The target is a glutaredoxin family protein from an Acidobacteriota bacterium, and the sequence used here may be a single domain of it.

Target sequence: MSHLTCQFIYNSAQRETPLPSSGFAIDLAHQPQSAHQLIKLGFSPRKDLPIVLLTDAAGKLRVVGLRLSPEEAELLVHGRAFAQGELMLYSATWCPECRRVKERLAEAEIPYAEVDLDTDVRAEALVIEHSGGRRVVPTLKFDDRLYVFNPDPSLLARLLDSAPPVPALDGNPGGS

Starting binder, 63 residues: QEELEKELKEFLKELMADFSDSEYRRIRRRNGLKSLKELYEYLKEDYLEEFEEWLKKRKKEKK

Computed backbone of the complex, before any changes:
Amino acid sequence: MSHLTCQFIYNSAQRETPLPSSGFAIDLAHQPQSAHQLIKLGFSPRKDLPIVLLTDAAGKLRVVGLRLSPEEAELLVHGRAFAQGELMLYSATWCPECRRVKERLAEAEIPYAEVDLDTDVRAEALVIEHSGGRRVVPTLKFDDRLYVFNPDPSLLARLLDSAPPVPALDGNPGGS
Amino acid sequence: QEELEKELKEFLKELMADFSDSEYRRIRRRNGLKSLKELYEYLKEDYLEEFEEWLKKRKKEKK
């Protein structure tokens, strides 16, 4: 992972929570004031836990994982995605990084729905709401629980290495 | 009960003075909150322990 700081945030008073093998674990049952930073980002310490946040050296949020299983948290603390639901790509026509991500998804045979942030105000709001306030493209969303913001090529490669190839059945990982 | 609810509102006003306009908007939009009252109801359960500590400090100051 390209110099990312990893936080795993959970609440042992809400449920038994196995810890992933890496990342800085923050238990809100013992550090309740740490819930404040989640709330400022727009996340719920009651409804969105456990959470993984991957943050770059400039303090920009690069990966958000919400309501994670132990297996999903383990993947994310190592920069690997889990595949559930329909993959969404939030993009803009002026964006060369978006073209690179589309090429990589096509190479991996991973289907996705593309949404142009310049023409869809609700998609723009969704990205801003999950990124810590940034209008960032490309953004990848794996249903409602995994958001990835302008990943560099190394992070993108790691994320996609864990995604299963999708057969030509329906375009959702896992065959919904 | 009305007095405690008034104190909670004061506490949340002090807490929310630390939030920027963009943070307010993000919290409200992501959680479907359409009014200040809904925002207070949403936040109060996440800040109950801090509120209790804030109340203890205020009662100590009054003495």

The structures and the verdicts on binding below were all computed; none of them was measured in an experiment.

The first trial made the change F19→L in the loop after the binder's first helix. The mutant ranked far worse in silico than the starting design, which remained the best design so far. F19 had packed against the target's H36, I39 and K40. Leucine is also hydrophobic, but it is smaller and has no aromatic ring, which may be why the model no longer settled on a trustworthy placement.

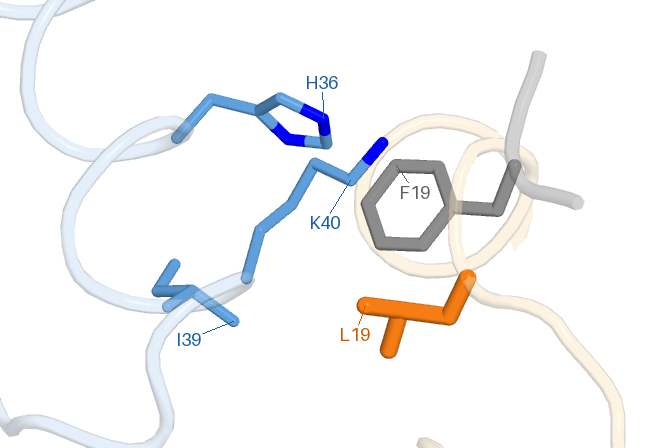
Close-up of F19→L, with the old side chain in gray, the new one in orange and the target's H36, I39 and K40 in blue. Only one of the repeated predictions is pictured each time, with dashes for its possible hydrogen bonds; the text follows the consensus of the predictions, so the two can differ.

Next came E23→Y, at a position on the binder's second helix. Predicted affinity was far lower, so E23 was kept. In the best design so far, E23 packed on the target's K40 and formed a salt bridge with it. Tyrosine carries no negative charge to pair with that lysine, a likely reason for the drop, although the mutant gave no reliable pose in which to check its new contacts.

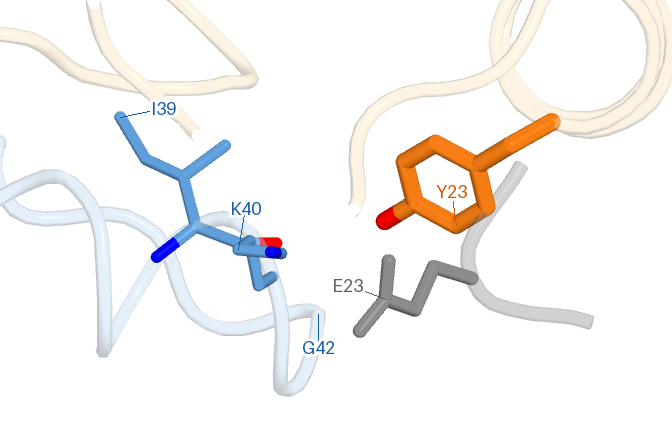
Close-up of E23→Y, laid onto the earlier design's pose, with the target's I39, K40 and G42.

The third mutant carried G32→K, in the loop that follows the second helix. It performed about as well in silico as the best design so far, and the change was not carried forward. Neither the glycine nor the lysine had a steady contact with the target. Nearby, the binder's N31 gained a side-chain hydrogen bond to the backbone of the target's G42, while the backbone of D18 lost its hydrogen bond to K40. Those two shifts may have roughly cancelled out.

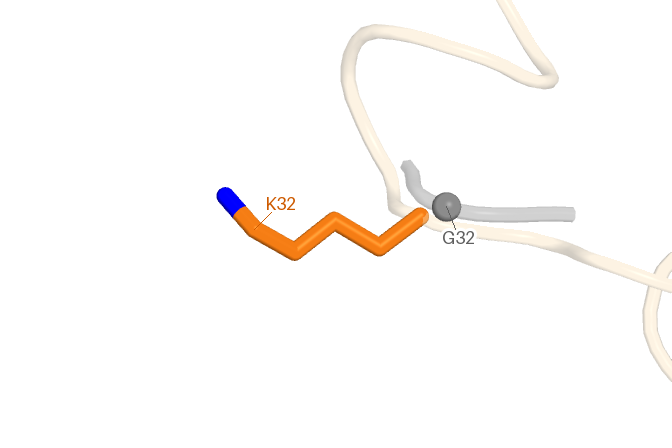
Close-up of G32→K, where no target residue is close enough to be drawn.

On the third helix, Y42→Q was tried. The modelled interaction became far weaker, and Y42 stayed. The one contact listed for Y42 was a hydrogen bond from its backbone to the target's R46, which does not depend directly on the side chain. The contacts therefore don't explain the size of the loss, though glutamine did replace a large aromatic group with a smaller polar one. No dependable pose came out for the mutant.

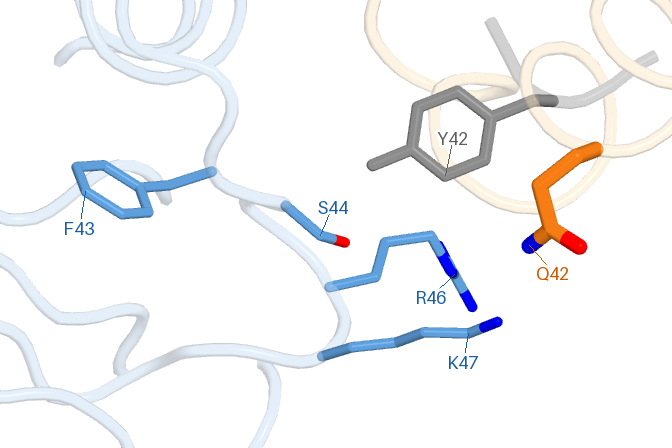
Close-up of Y42→Q, with the target's F43, S44, R46 and K47.

The trial after that was R30→L, on the second helix. It underperformed the best design so far by a wide margin and was dropped. R30 had been one of the busiest residues in the interface: it formed a salt bridge with the target's D48, hydrogen-bonded to H130 and to the backbone of G42, and packed on F43 and H130. It did all this despite sitting near the like-charged R67. Leucine can offer neither the charge nor the hydrogen bonds, which probably explains why confidence in the pose collapsed.

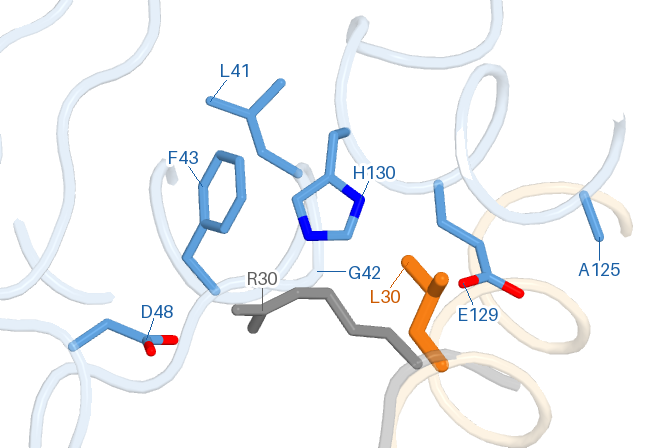
Close-up of R30→L, laid onto the earlier design's pose, with the target's L41, G42, F43, D48, A125, E129 and H130.

The same position was then given an aromatic residue, R30→Y. This mutant also ranked far worse than the best design so far, which still had R30. Tyrosine is large and can form hydrogen bonds, but it lacks arginine's positive charge, so the salt bridge with the target's D48 could not be kept. That is the likeliest reason, though the model offered no credible pose to confirm it.

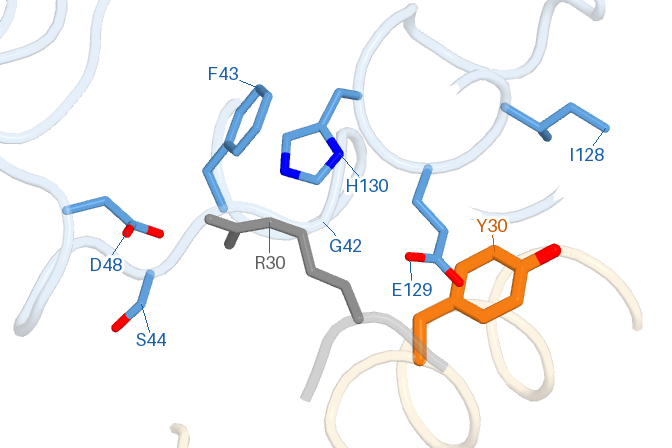
Close-up of R30→Y, laid onto the earlier design's pose, with the target's G42, F43, S44, D48, I128, E129 and H130.

Back in the loop after the first helix, the change was F19→S. Predicted affinity fell sharply, and F19 was retained. Serine is small and polar, so it could not replace the hydrophobic surface that phenylalanine laid against the target's H36, I39 and K40. That loss probably contributed to the lack of a convincing pose.

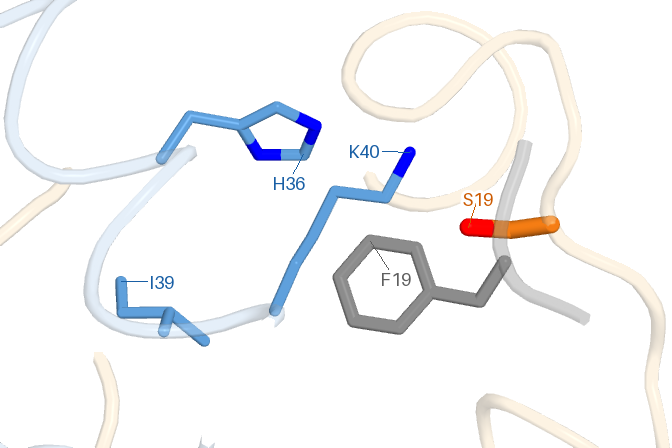
Close-up of F19→S, laid onto the earlier design's pose, with the target's H36, I39 and K40.

R29→W put a bulky aromatic residue on the second helix. In silico, the mutant did far worse than the best design so far, and the arginine was kept. R29 had only grazed the target's A125 and E129, so its few contacts don't account for so large a fall. No trustworthy pose was available to show where the tryptophan went.

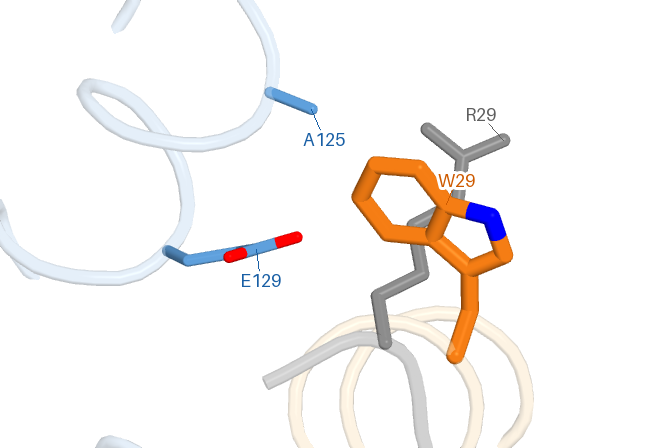
Close-up of R29→W, laid onto the earlier design's pose, with the target's A125 and E129.

With Y47→N, the third helix lost an aromatic residue. The modelled interaction weakened greatly, so Y47 stayed in place. This tyrosine had hydrogen-bonded to the target's H36 and packed on I39. Asparagine is polar but much smaller and has no ring, so it probably could not cover I39 in the same way. The prediction no longer held a firm pose.

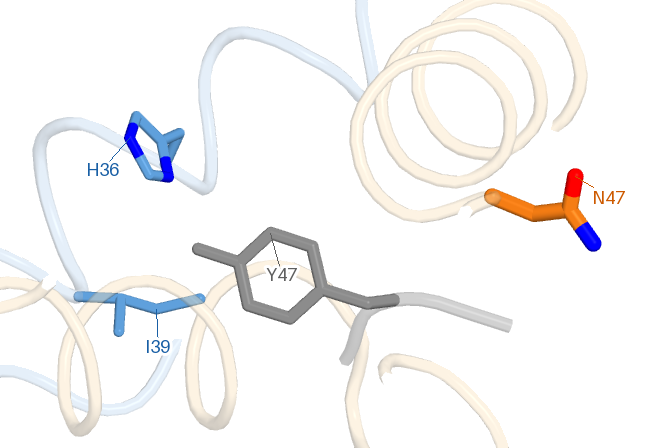
Close-up of Y47→N, laid onto the earlier design's pose, with the target's H36 and I39.

One turn of the third helix from Y42, the change D46→E kept the negative charge but lengthened the side chain. The mutant outperformed its parent in silico and became the best design so far. D46 had packed on the target's I39, P45 and R46 and formed a salt bridge with R46. E46 packed on I39, S44 and R46, and hydrogen-bonded to S44 and to the backbone of R46. The extra reach of glutamate may have made those hydrogen bonds possible. Elsewhere, N31 gained a hydrogen bond to the backbone of G42, while F19 no longer packed on I39.

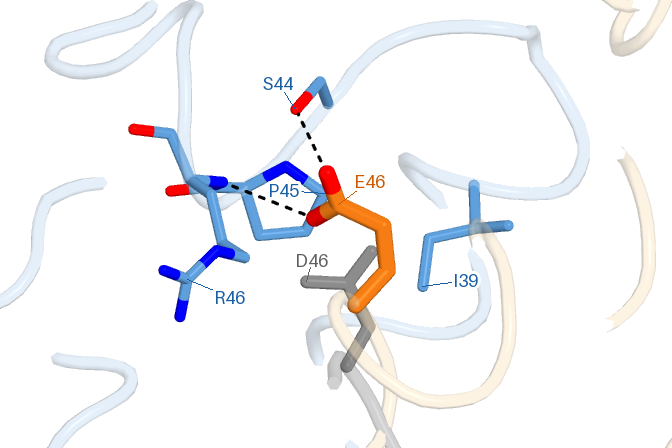
Close-up of D46→E, with the target's I39, S44, P45 and R46.

Y42→W was then built on the design carrying E46. Predicted affinity was higher, and W42 was carried forward alongside E46. In the parent, Y42 had only brushed the target's F43 and S44. W42 packed on I39 and S44, and its larger aromatic surface plausibly accounts for the gain, even though E46 gave up its own packing on I39.

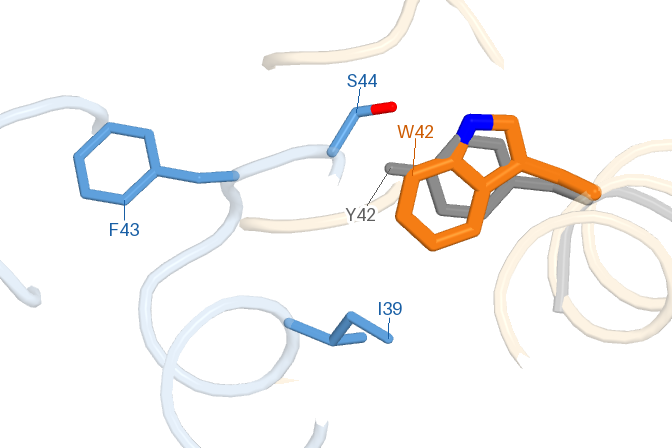
Close-up of Y42→W, with the target's I39, F43 and S44.

The next mutant, R29→E, reversed the charge at a position on the second helix. It ranked worse than the best design so far, and R29 was kept. The arginine had packed on the target's E129. The new glutamate instead sat near that residue with the same negative charge, and the resulting repulsion is a reasonable explanation for the weaker prediction.

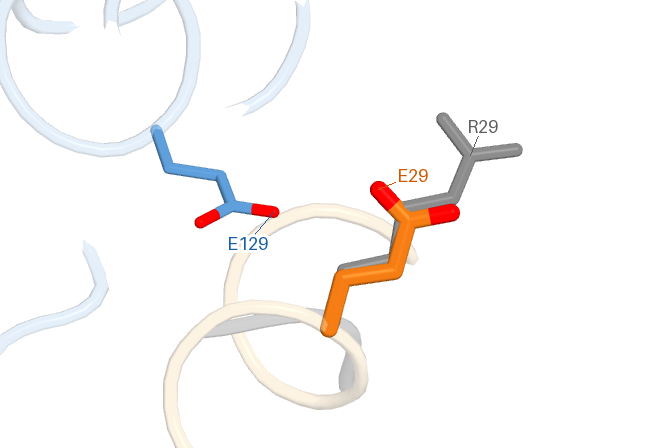
Close-up of R29→E, with the target's E129.

E45→V swapped a charged residue on the third helix for a hydrophobic one. The mutant underperformed in silico, leaving E45 in the best design so far. E45 had packed on the target's R46, whereas V45 hardly met it. Losing a negative charge beside that arginine probably hurt. The whole pose also shifted: L43 and Y47 picked up contacts with the target's I39, A35 and F43, while F19 lost H36 and R26 lost L41, so the result can't be pinned on one contact.

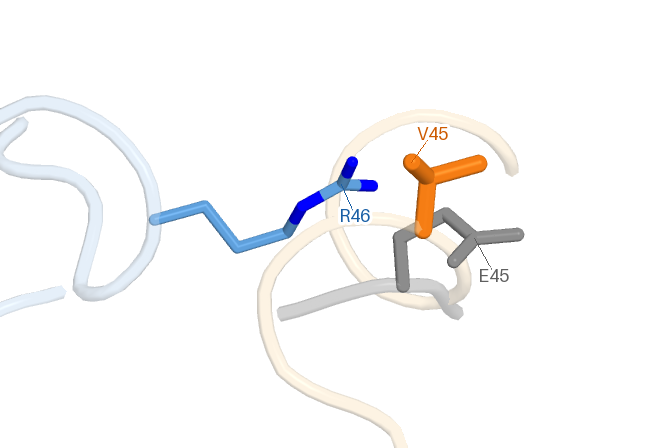
Close-up of E45→V, with the target's R46.

At position 46 of the third helix, E46→P was tried. The modelled interaction got weaker, and E46 remained. The glutamate had packed on the target's S44 and R46 and hydrogen-bonded to S44 and to the backbone of R46. P46 packed on I39 and P45 but, with no polar side chain, could not replace those hydrogen bonds, a likely cost. Packing by L15 on H36, E50 on Q33 and E53 on P32 also disappeared.

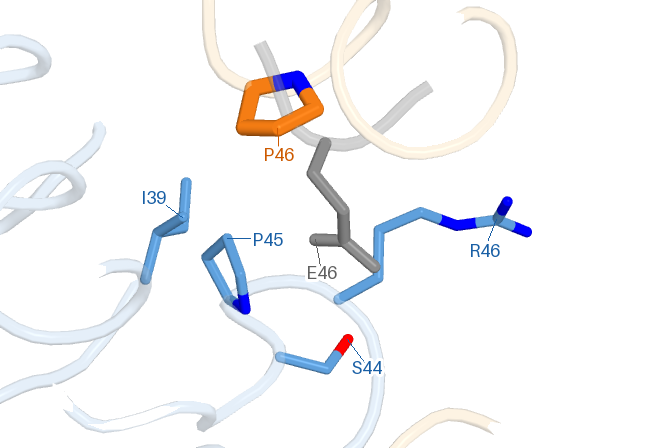
Close-up of E46→P, with the target's I39, S44, P45 and R46.

Position 46 was also given the opposite charge, E46→K. Predicted affinity dropped far below that of the best design so far, which kept its glutamate. Lysine would place a positive charge near the target's R46, also positive, so repulsion is a plausible cause. The model returned no pose firm enough to show the contacts.

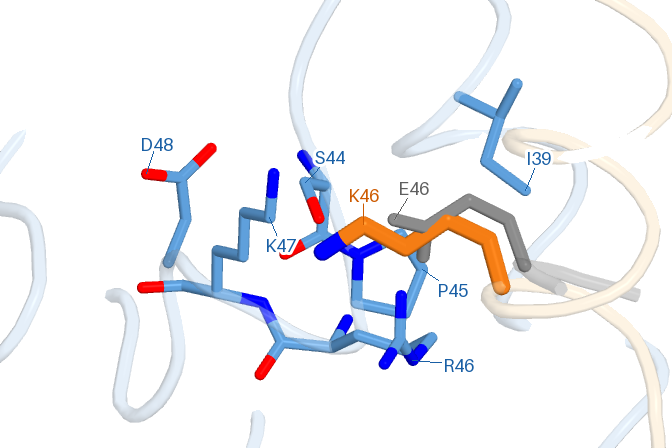
Close-up of E46→K, laid onto the earlier design's pose, with the target's I39, S44, P45, R46, K47 and D48.

L15→K moved the work to the first helix. The mutant ranked better than its parent and became the best design so far, adding K15 to W42 and E46. Both leucine and lysine packed on the target's H36, so the direct contact hardly explains the gain. Other contacts did appear: the backbone of D18 hydrogen-bonded to K40, and E46 packed on I39 and P45. These may account for part of the improvement.

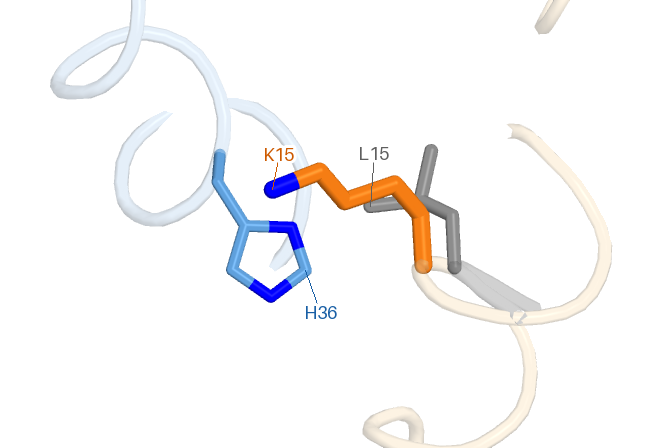
Close-up of L15→K, with the target's H36.

The last trial was L43→A, on the third helix. It came out far worse in silico, and L43 was retained. The leucine had barely met the target's I39, so the contacts don't explain such a large drop, and the mutant had no reliable pose to examine.

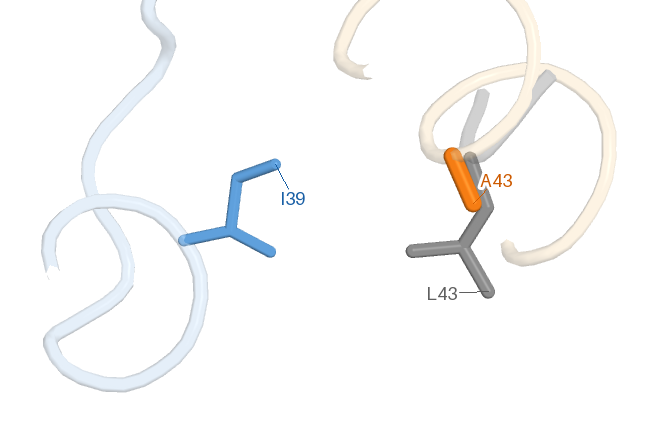
Close-up of L43→A, laid onto the earlier design's pose, with the target's I39.

The overall best was therefore the design with D46→E + Y42→W + L15→K, which ranked far better in silico than the starting binder, with a confidently predicted interface.

Final sequence: QEELEKELKEFLKEKMADFSDSEYRRIRRRNGLKSLKELYEWLKEEYLEEFEEWLKKRKKEKK

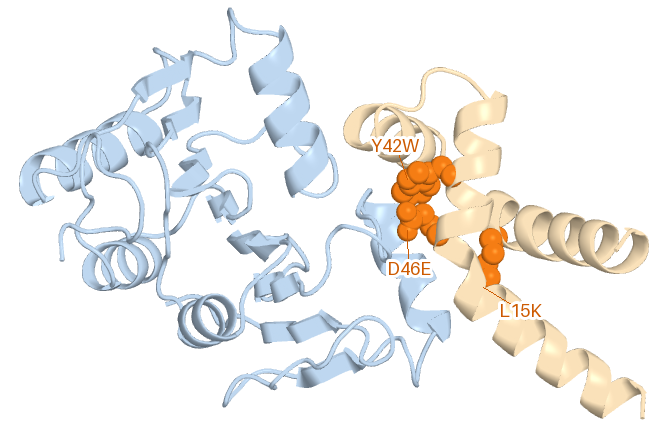
The whole final complex, with the target in pale blue, the binder in pale orange and the side chains that differ from the start as orange spheres.

For this target, the predictions favor a binder that matches charge around a small hydrophobic patch. R30 should stay an arginine: it reaches the target's D48, H130 and G42, and neither leucine nor tyrosine could stand in for it. Acids suit the target's basic residues, with E23 facing K40 and E45 facing R46. At position 46, glutamate was favored over aspartate, proline and especially lysine. Position 29 is best left as arginine near the target's E129, since glutamate was worse and tryptophan much worse.

Around the target's H36 and I39, aromatic residues are favored: F19, Y47 and W42, with tryptophan ahead of tyrosine and glutamine far behind at position 42. Lysine was preferred to leucine at position 15, although the reason is less clear. L43 seems worth keeping despite its slight contact, while position 32 appeared indifferent to the one change tried. The things to avoid are like charges facing each other, small or polar replacements for the aromatic residues, and the loss of the charge at position 30.